Interviewer: How does a nanobody grip a surface that combines a helix, a strand with exposed backbone, and a mix of charged and greasy side chains? That is the problem posed by this site on a bacterial acylphosphatase.

The target sequence: MTRKAVLARVSGRVQGVGFRYFTLQSAQKLGVTGYVRNLPDGSVEAFIQGEAGSVEACLVALGRGPSFSHVDRVEITEADIAEDHPTFRIR

The starting nanobody: QVQLQESGGGSVQAGGSLTLSCAASGYTINIFIMGWFRQAPGKENEGVAAISTRTGSTTYADSVKGRFTISRDNAKDTVYLRMNSLKPEDTAIYYCASLSSPGGSSVYPWYWGQGTQVTVSS

Predicted complex (target, then binder):
């Protein structure tokens, strides 16, 4: 139905704990596209796009995080659909 | 501020069921996600289940899929965790948490309840 894109910045104990792989698996399961990468400040950035319900489900998964992470906060910004992301990739 | 109050914890035999509830109060208008985390003795904090207040979308830890169900009552700002087929390894303090932005900004910190004990005997 409705497609959307968001840019999420996840802060906490989120690098070196399998967060990017967790995000990739979640995105593949939900059929969303985009990317995930570590930022120099220790946070993780995820660009997520697709069907609005699937994007929302992906954000809920990221807020929970994988077992060895500790998410303190999530910054969520609406973004435009980017056609140069036909799949979901770790960057 | 958002305040969270858990209830429904207790002791049960393996295979049994419990339902936890969490009531949110205070600045509840900008809650994005509510969820349940748990900490067993000697273990790391684990996210168990979470639900979007916007869409009702849910996520579960692999260890509880098929056994636990998170649900929400919009009229009461309350979430529930129905726990079926409980195992001794589910023994933990369960914390309700909300990912919320009381100021309405794009940044959503987690806020935590005080926790409720769940004990599952063999």

Designer: The structures and binding outcomes here are all computed, and none is measured. Numbering runs sequentially along each chain, with no antibody scheme. In the starting model, the binder's CDR1 and CDR2 loops meet the target helix around Glu56 to Arg64, while CDR3 pairs with the strand around Asp72 to Ile76. Each design is compared with the parent sequence, meaning the best so far.

Interviewer: Binder Ser57 rests on target Ala57, Leu99 on target Val74, and Ser106 pairs its backbone with target Ile76. What's the outcome of Ser57Asn+Leu99Gly+Ser106Tyr?

Designer: A large reduction in predicted binding, with no reliable docking. Glycine removes a hydrophobic contact and may loosen CDR3, but three simultaneous swaps leave the cause uncertain.

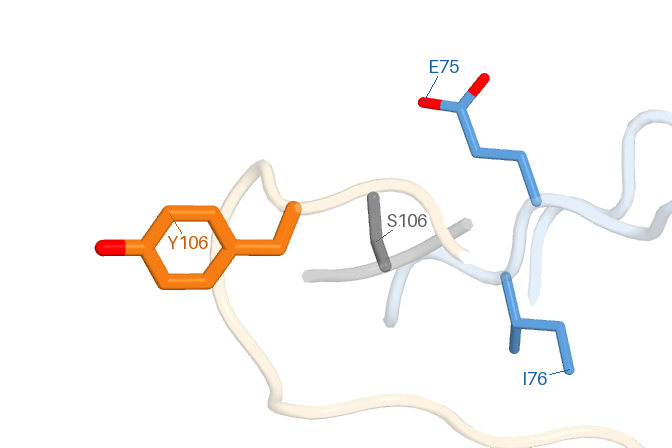
Ser106Tyr overlaid on the parent's pose near target Glu75 and Ile76, with the old side chain gray, the new one orange and target residues blue. These views use one predicted model apiece and draw its polar contacts as dashes; the text follows the consensus of the predictions, so the two can differ.

Interviewer: With only Ser57Leu, replacing that serine against target Ala57, is binding tighter or looser?

Designer: Neither; it is predicted to bind about as well, so the parent stays. Leucine keeps the contact and also reaches target Gly53. The position seems to have room for bulk without rewarding it.

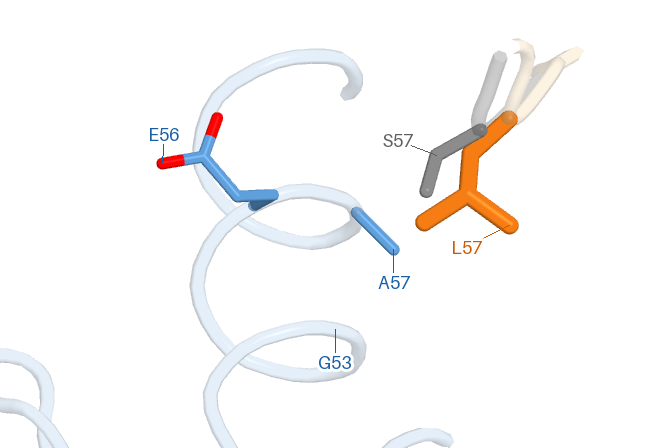
Ser57Leu with target Gly53, Glu56 and Ala57.

Interviewer: Binder Arg54 lies against target Glu56. Does Arg54Pro do anything to binding?

Designer: Yes, it sharply weakens predicted binding, and the model finds no convincing pose. Proline removes a positive charge beside an acid and constrains the CDR2 backbone. Either could matter.

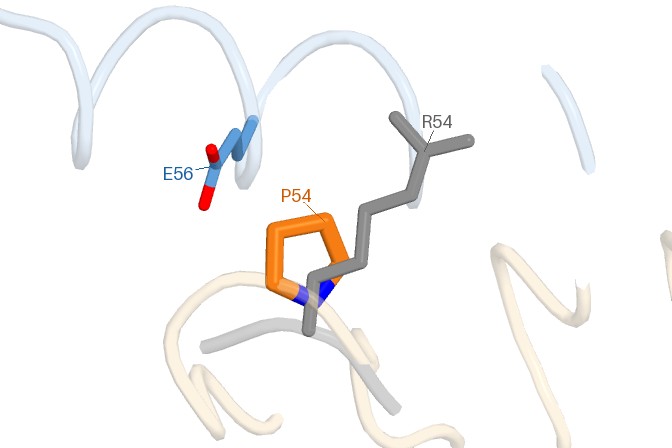
Arg54Pro with target Glu56.

Interviewer: Binder Phe32 touches target Glu56, Leu59 and Ile76, Ser106 pairs with that Ile76, and Val107 touches target Arg73 and Glu75. Is binding diminished in Phe32Ile+Ser106Asp+Val107Ile?

Designer: Yes, greatly in the prediction, and the placement becomes uncertain. Isoleucine may not span helix and strand as the phenyl ring does, and aspartate brings negative charge near target Glu75. Neither explanation is tested separately.

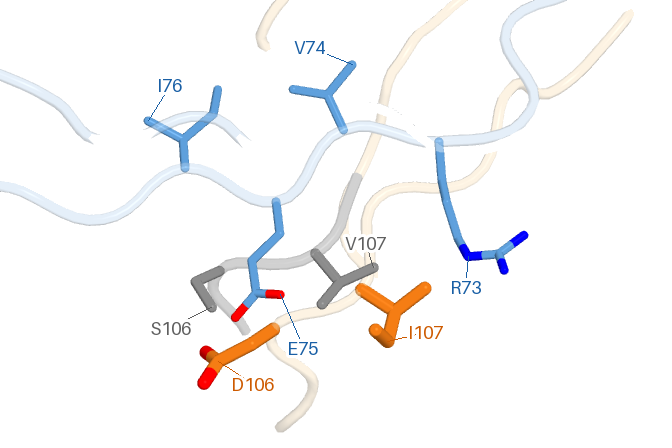
Val107Ile and Ser106Asp overlaid on the parent's pose, with target Arg73, Val74, Glu75 and Ile76.

Interviewer: Binder Ser106 offers just its backbone hydrogen bond to target Ile76. What comes of Ser106Asn?

Designer: A predicted improvement, and this becomes the parent sequence. Asparagine keeps the pairing, rests against target Ile76, and adds hydrogen bonds to that residue's backbone and to target Thr77. A neutral amide can both donate and accept, which probably suits an exposed strand edge.

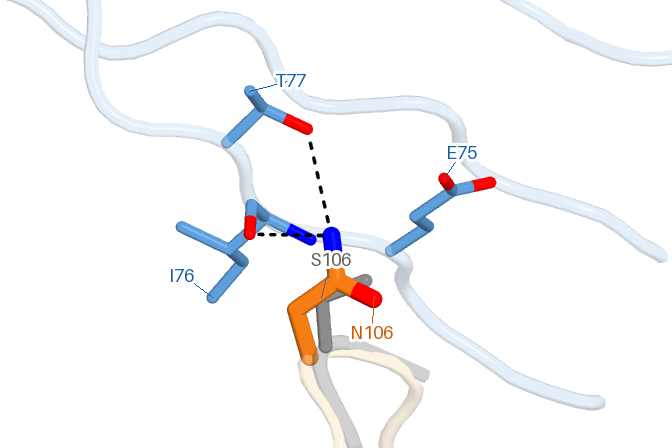
Ser106Asn with target Glu75, Ile76 and Thr77.

Interviewer: In this parent, binder Ser52 hydrogen-bonds to target Glu56 and Arg54 forms a salt bridge with it. Ser57 touches target Ala57, and Asn106 holds the strand. Is Ser52Thr+Arg54Lys+Ser57Gln+Asn106Asp tighter or looser?

Designer: Far looser, as modelled, with no dependable pose. The swaps look mild, but they alter two partners of target Glu56 and remove the amide's hydrogen-bond donor at 106, so small losses may accumulate.

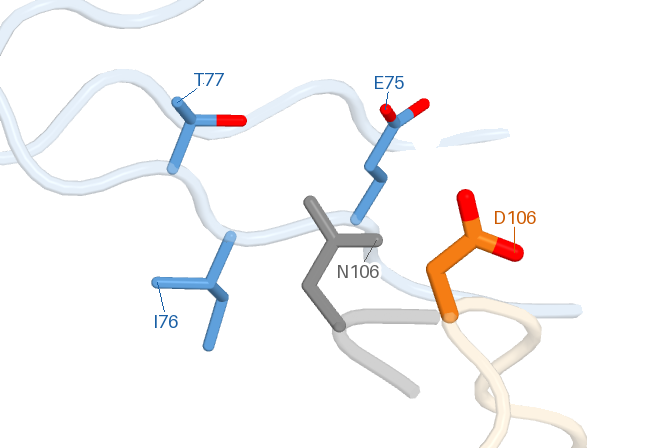
Asn106Asp overlaid on the parent's pose, with target Glu75, Ile76 and Thr77.

Interviewer: Does Arg54Ala, at that salt bridge to target Glu56, change anything?

Designer: Yes, it greatly weakens predicted binding. Alanine hardly reaches the glutamate, and binder Val107 loses contact with target Arg73. Since alanine lacks proline's backbone constraint, this suggests that the arginine side chain itself matters.

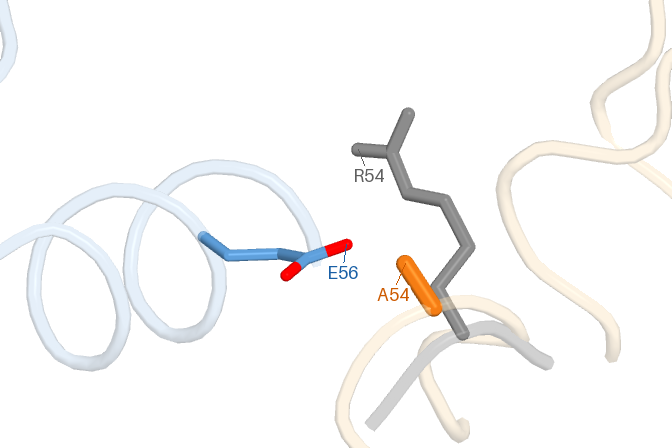
Arg54Ala with target Glu56.

Interviewer: Binder Phe32 bridges helix and strand, and Ser52 bonds to target Glu56. Ala50 grazes target Val60 and Arg64, while Pro109 grazes target Asp72 and Arg73. Is binding diminished in Phe32Val+Ala50Ser+Ser52Ala+Pro109Leu?

Designer: Yes, the predicted loss is large, and no trustworthy complex emerges. Removing both the aromatic ring and the hydroxyl beside target Glu56 is a plausible cause, though the other swaps could contribute.

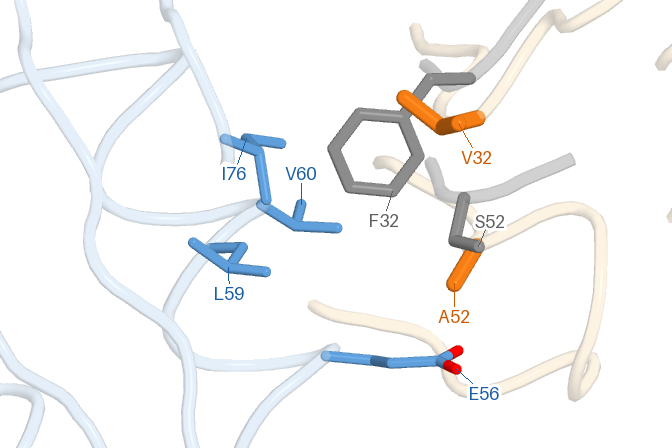
Phe32Val and Ser52Ala with target Glu56, Leu59, Val60 and Ile76.

Interviewer: Binder Thr59 touches target Val60 and Ala61 and bonds to Arg64. Tyr108 pairs with target Val74 and leans on Ile76, while Arg54 and Asn106 hold target Glu56 and the strand. What about Arg54Glu+Thr59Lys+Asn106Leu+Tyr108Lys?

Designer: A large predicted reduction, without a settled pose. In the parent's geometry, glutamate would face target Glu56 and Lys59 would approach target Arg64. Repulsion at both places could compound the loss of the amide and the ring.

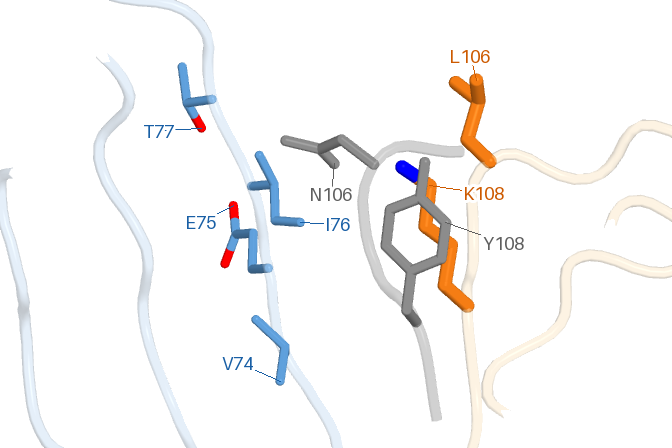
Asn106Leu and Tyr108Lys overlaid on the parent's pose, with target Val74, Glu75, Ile76 and Thr77.

Interviewer: Binder Ile33 sits on target Val60, Arg54 pairs with target Glu56, and Val107 and Tyr108 line the strand from Arg73 to Ile76. Is Ile33Arg+Arg54Trp+Val107Asn+Tyr108Val tighter or looser?

Designer: Much looser by prediction, and the docking is unresolved. It puts a charge at a hydrophobic contact while giving up the salt bridge and the tyrosine ring. I can't apportion the damage.

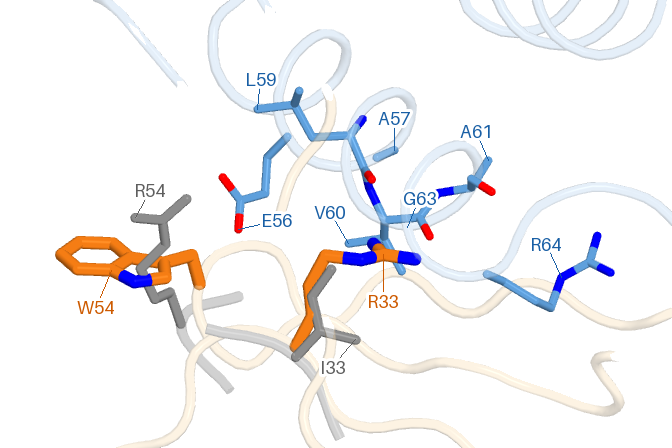
Arg54Trp and Ile33Arg overlaid on the parent's pose, with target helix residues including Glu56, Val60 and Arg64.

Interviewer: Binder Thr55 touches target Glu56, Asn106 bonds to target Ile76 and Thr77, and Pro109 skims target Asp72 and Arg73. Does Thr55Ser+Asn106Thr+Pro109Gln do anything?

Designer: Not really; it is predicted to be neutral, and the parent stays. Gln109 settles against target Arg73. Thr106 keeps the backbone pairing and touches target Thr77 but lacks the extra hydrogen bonds. Ser55 only brushes target Glu56, binder Ser52 loses its bond there, and Leu99 leaves target Val74. Gains and losses may cancel.

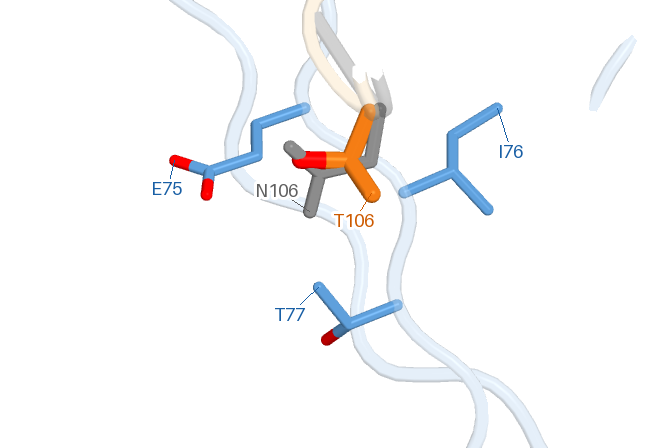
Asn106Thr with target Glu75, Ile76 and Thr77.

Interviewer: Binder Trp110 lies on target Gly63 and Val71, bonds to the Gly63 backbone and pairs with Asp72. With the serine beside target Ala57 and the strand-binding asparagine changed too, is binding diminished in Ser57Ala+Asn106Thr+Trp110Tyr?

Designer: Yes, heavily in the model, which gives no credible pose. Thr106 appears in the preceding neutral design, and position 57 tolerates leucine, so suspicion falls on Tyr110. Its hydroxyl may be poorly placed to replace the indole's hydrogen bond, but that swap isn't isolated.

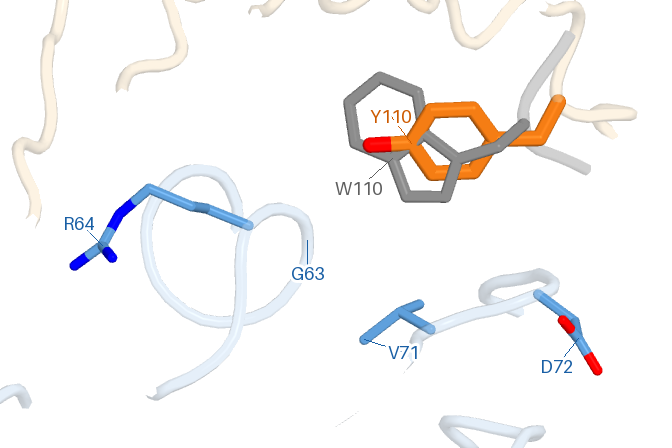
Trp110Tyr overlaid on the parent's pose, with target Gly63, Arg64, Val71 and Asp72.

Interviewer: Take Thr55 by target Glu56, Pro109 by target Asp72 and Arg73, and that same tryptophan. What's the outcome of Thr55Ser+Pro109Gln+Trp110Arg?

Designer: An improvement in predicted binding, and all three carry forward. Arg110 hydrogen-bonds to the backbones of target Gly63 and Val71, keeps the pairing with Asp72 and lies against it. Ser55 and Gln109 make only faint contact. Binder Leu99 gains target Gly63, while binder Gly47 loses a backbone bond to target Arg64. Arginine's several donors plausibly suit these backbone carbonyls, though it isn't tested alone.

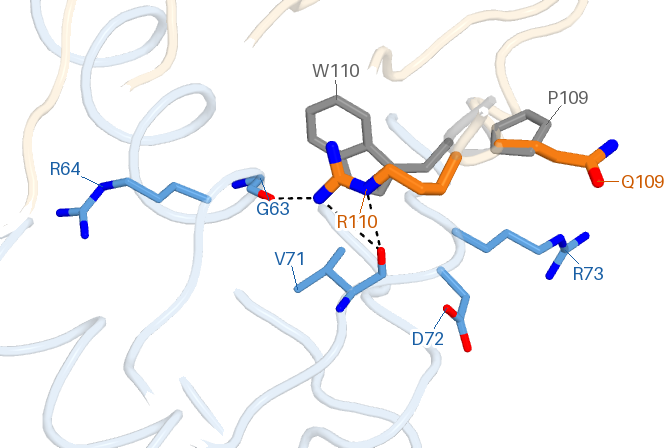
Trp110Arg and Pro109Gln with target Gly63, Arg64, Val71, Asp72 and Arg73.

Interviewer: Binder Ser57 touches target Ala57, while Ser100, Ser101 and Pro102 have no lasting target contact. Is Ser57Ala+Ser100Thr+Ser101Arg+Pro102Leu tighter or looser?

Designer: Tighter, the model predicts, making this the parent sequence. The binder's new alanine still meets target Ala57, and the three CDR3 residues still lack steady contact. Elsewhere, binder Arg54 adds packing on target Glu56, Asn106 reaches target Glu75, and Gln109 bonds to the target Asp72 backbone. The swapped residues' own contacts don't explain the gain; a change in loop shape might.

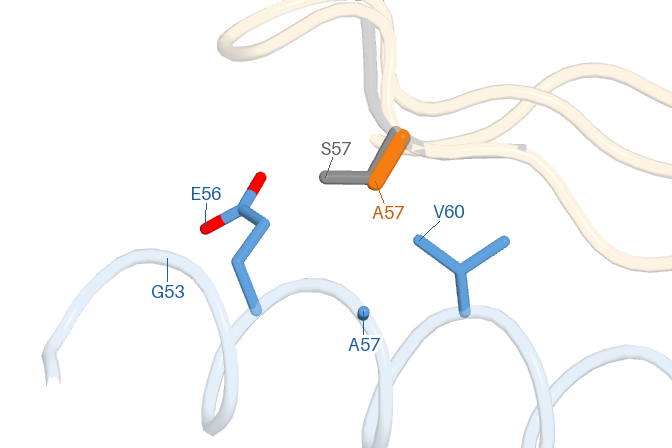
Ser57Ala with target Gly53, Glu56, Ala57 and Val60.

Interviewer: Binder Leu99 rests on target Val74. Does Leu99Phe affect binding?

Designer: Yes, it weakens predicted binding, so leucine stays. The ring touches target Gly63 and the stretch from Val71 to Val74, yet the wider contact doesn't pay. It may crowd the space between helix and strand.

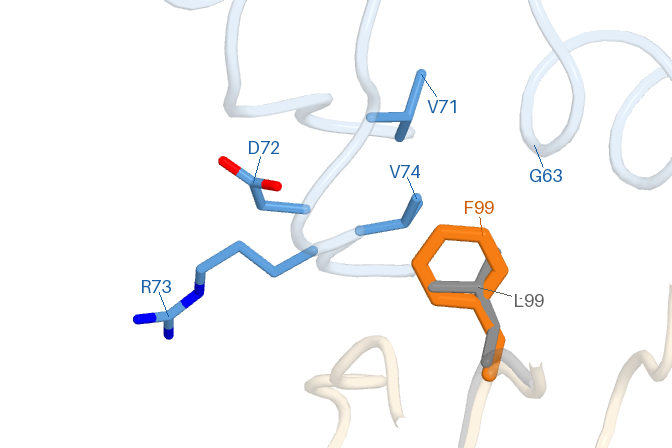
Leu99Phe with target Gly63, Val71, Asp72, Arg73 and Val74.

Interviewer: Binder Val107 now touches only target Glu75. Is binding diminished in Val107Phe?

Designer: No, predicted binding is about level, and the parent stays. Phenylalanine adds target Arg73, but binder Asn106 loses its packing on target Glu75 and Ile76 and its extra bond to the Ile76 backbone. One contact may be bought at the expense of others.

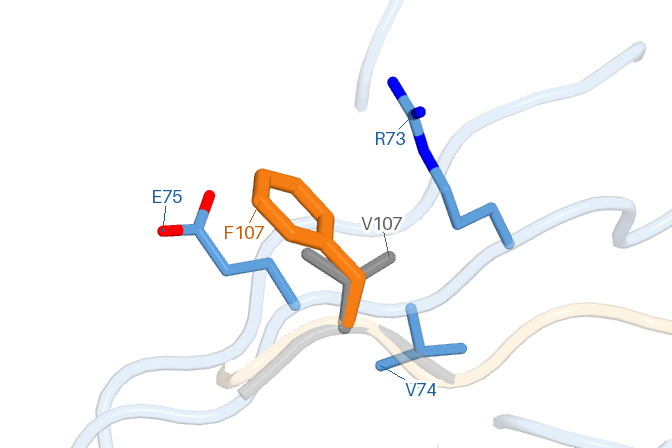
Val107Phe with target Arg73, Val74 and Glu75.

Interviewer: And the outcome of Val107Ile, at the same contact with target Glu75?

Designer: No meaningful shift in predicted binding, so valine remains. Isoleucine also reaches target Arg73 and Glu75. Extra hydrophobic bulk seems to earn little against these charged side chains.

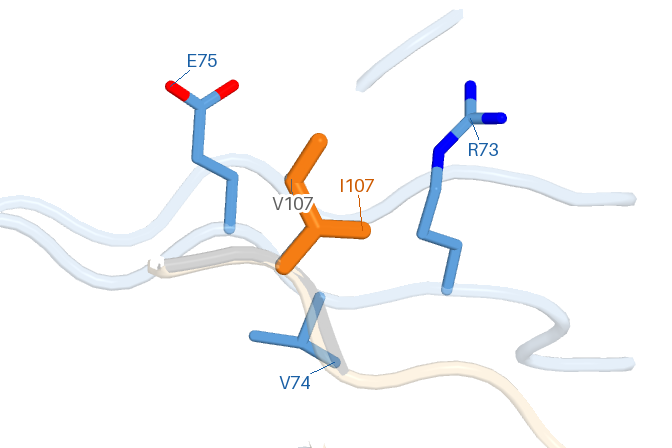
Val107Ile with target Arg73, Val74 and Glu75.

Interviewer: Which design is best overall?

Designer: The one carrying Thr55Ser+Ser57Ala+Ser100Thr+Ser101Arg+Pro102Leu+Ser106Asn+Pro109Gln+Trp110Arg. It is predicted to bind far better than the start, with a confidently modelled interface.

Its sequence: QVQLQESGGGSVQAGGSLTLSCAASGYTINIFIMGWFRQAPGKENEGVAAISTRSGATTYADSVKGRFTISRDNAKDTVYLRMNSLKPEDTAIYYCASLTRLGGSNVYQRYWGQGTQVTVSS

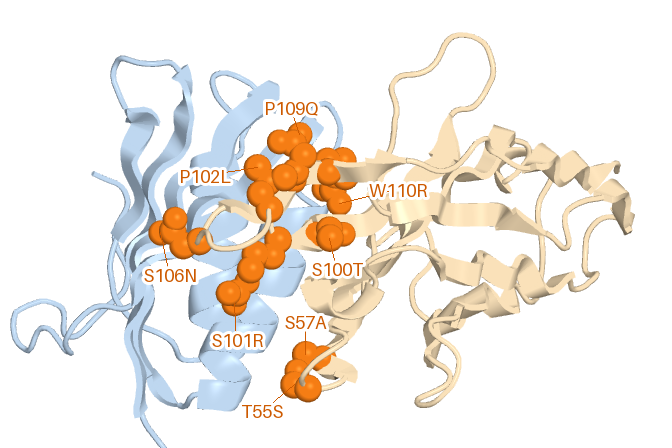
The whole final complex, with the target pale blue, the binder pale orange and side chains that differ from the start as orange spheres.

Interviewer: So what does this target want from a binder?

Designer: On the helix, the predictions favor arginine at binder position 54, pairing with target Glu56. Binder Ser52 also bonds to that acid, Thr59 bonds to target Arg64, and Phe32 and Ile33 cover the hydrophobic patch of target Leu59, Val60 and Ile76. Those four change only in combinations, so their individual importance is less certain.

Along the strand, the predictions favor backbone pairing through binder positions 106, 108 and 110, reinforced by side chains that donate hydrogen bonds. Asparagine at 106 has the clearest support, while arginine at 110 succeeds as part of a group. Tyr108 supplies a ring against target Ile76, and leucine suits position 99 better than phenylalanine does.

Binder positions 57 and 107 accept larger hydrophobic residues without predicted benefit. The models argue against giving up Arg54 and, more tentatively, against losing the rings at 32 and 108 or placing like charges face to face. They also caution against choosing a side chain simply because it touches more of the target.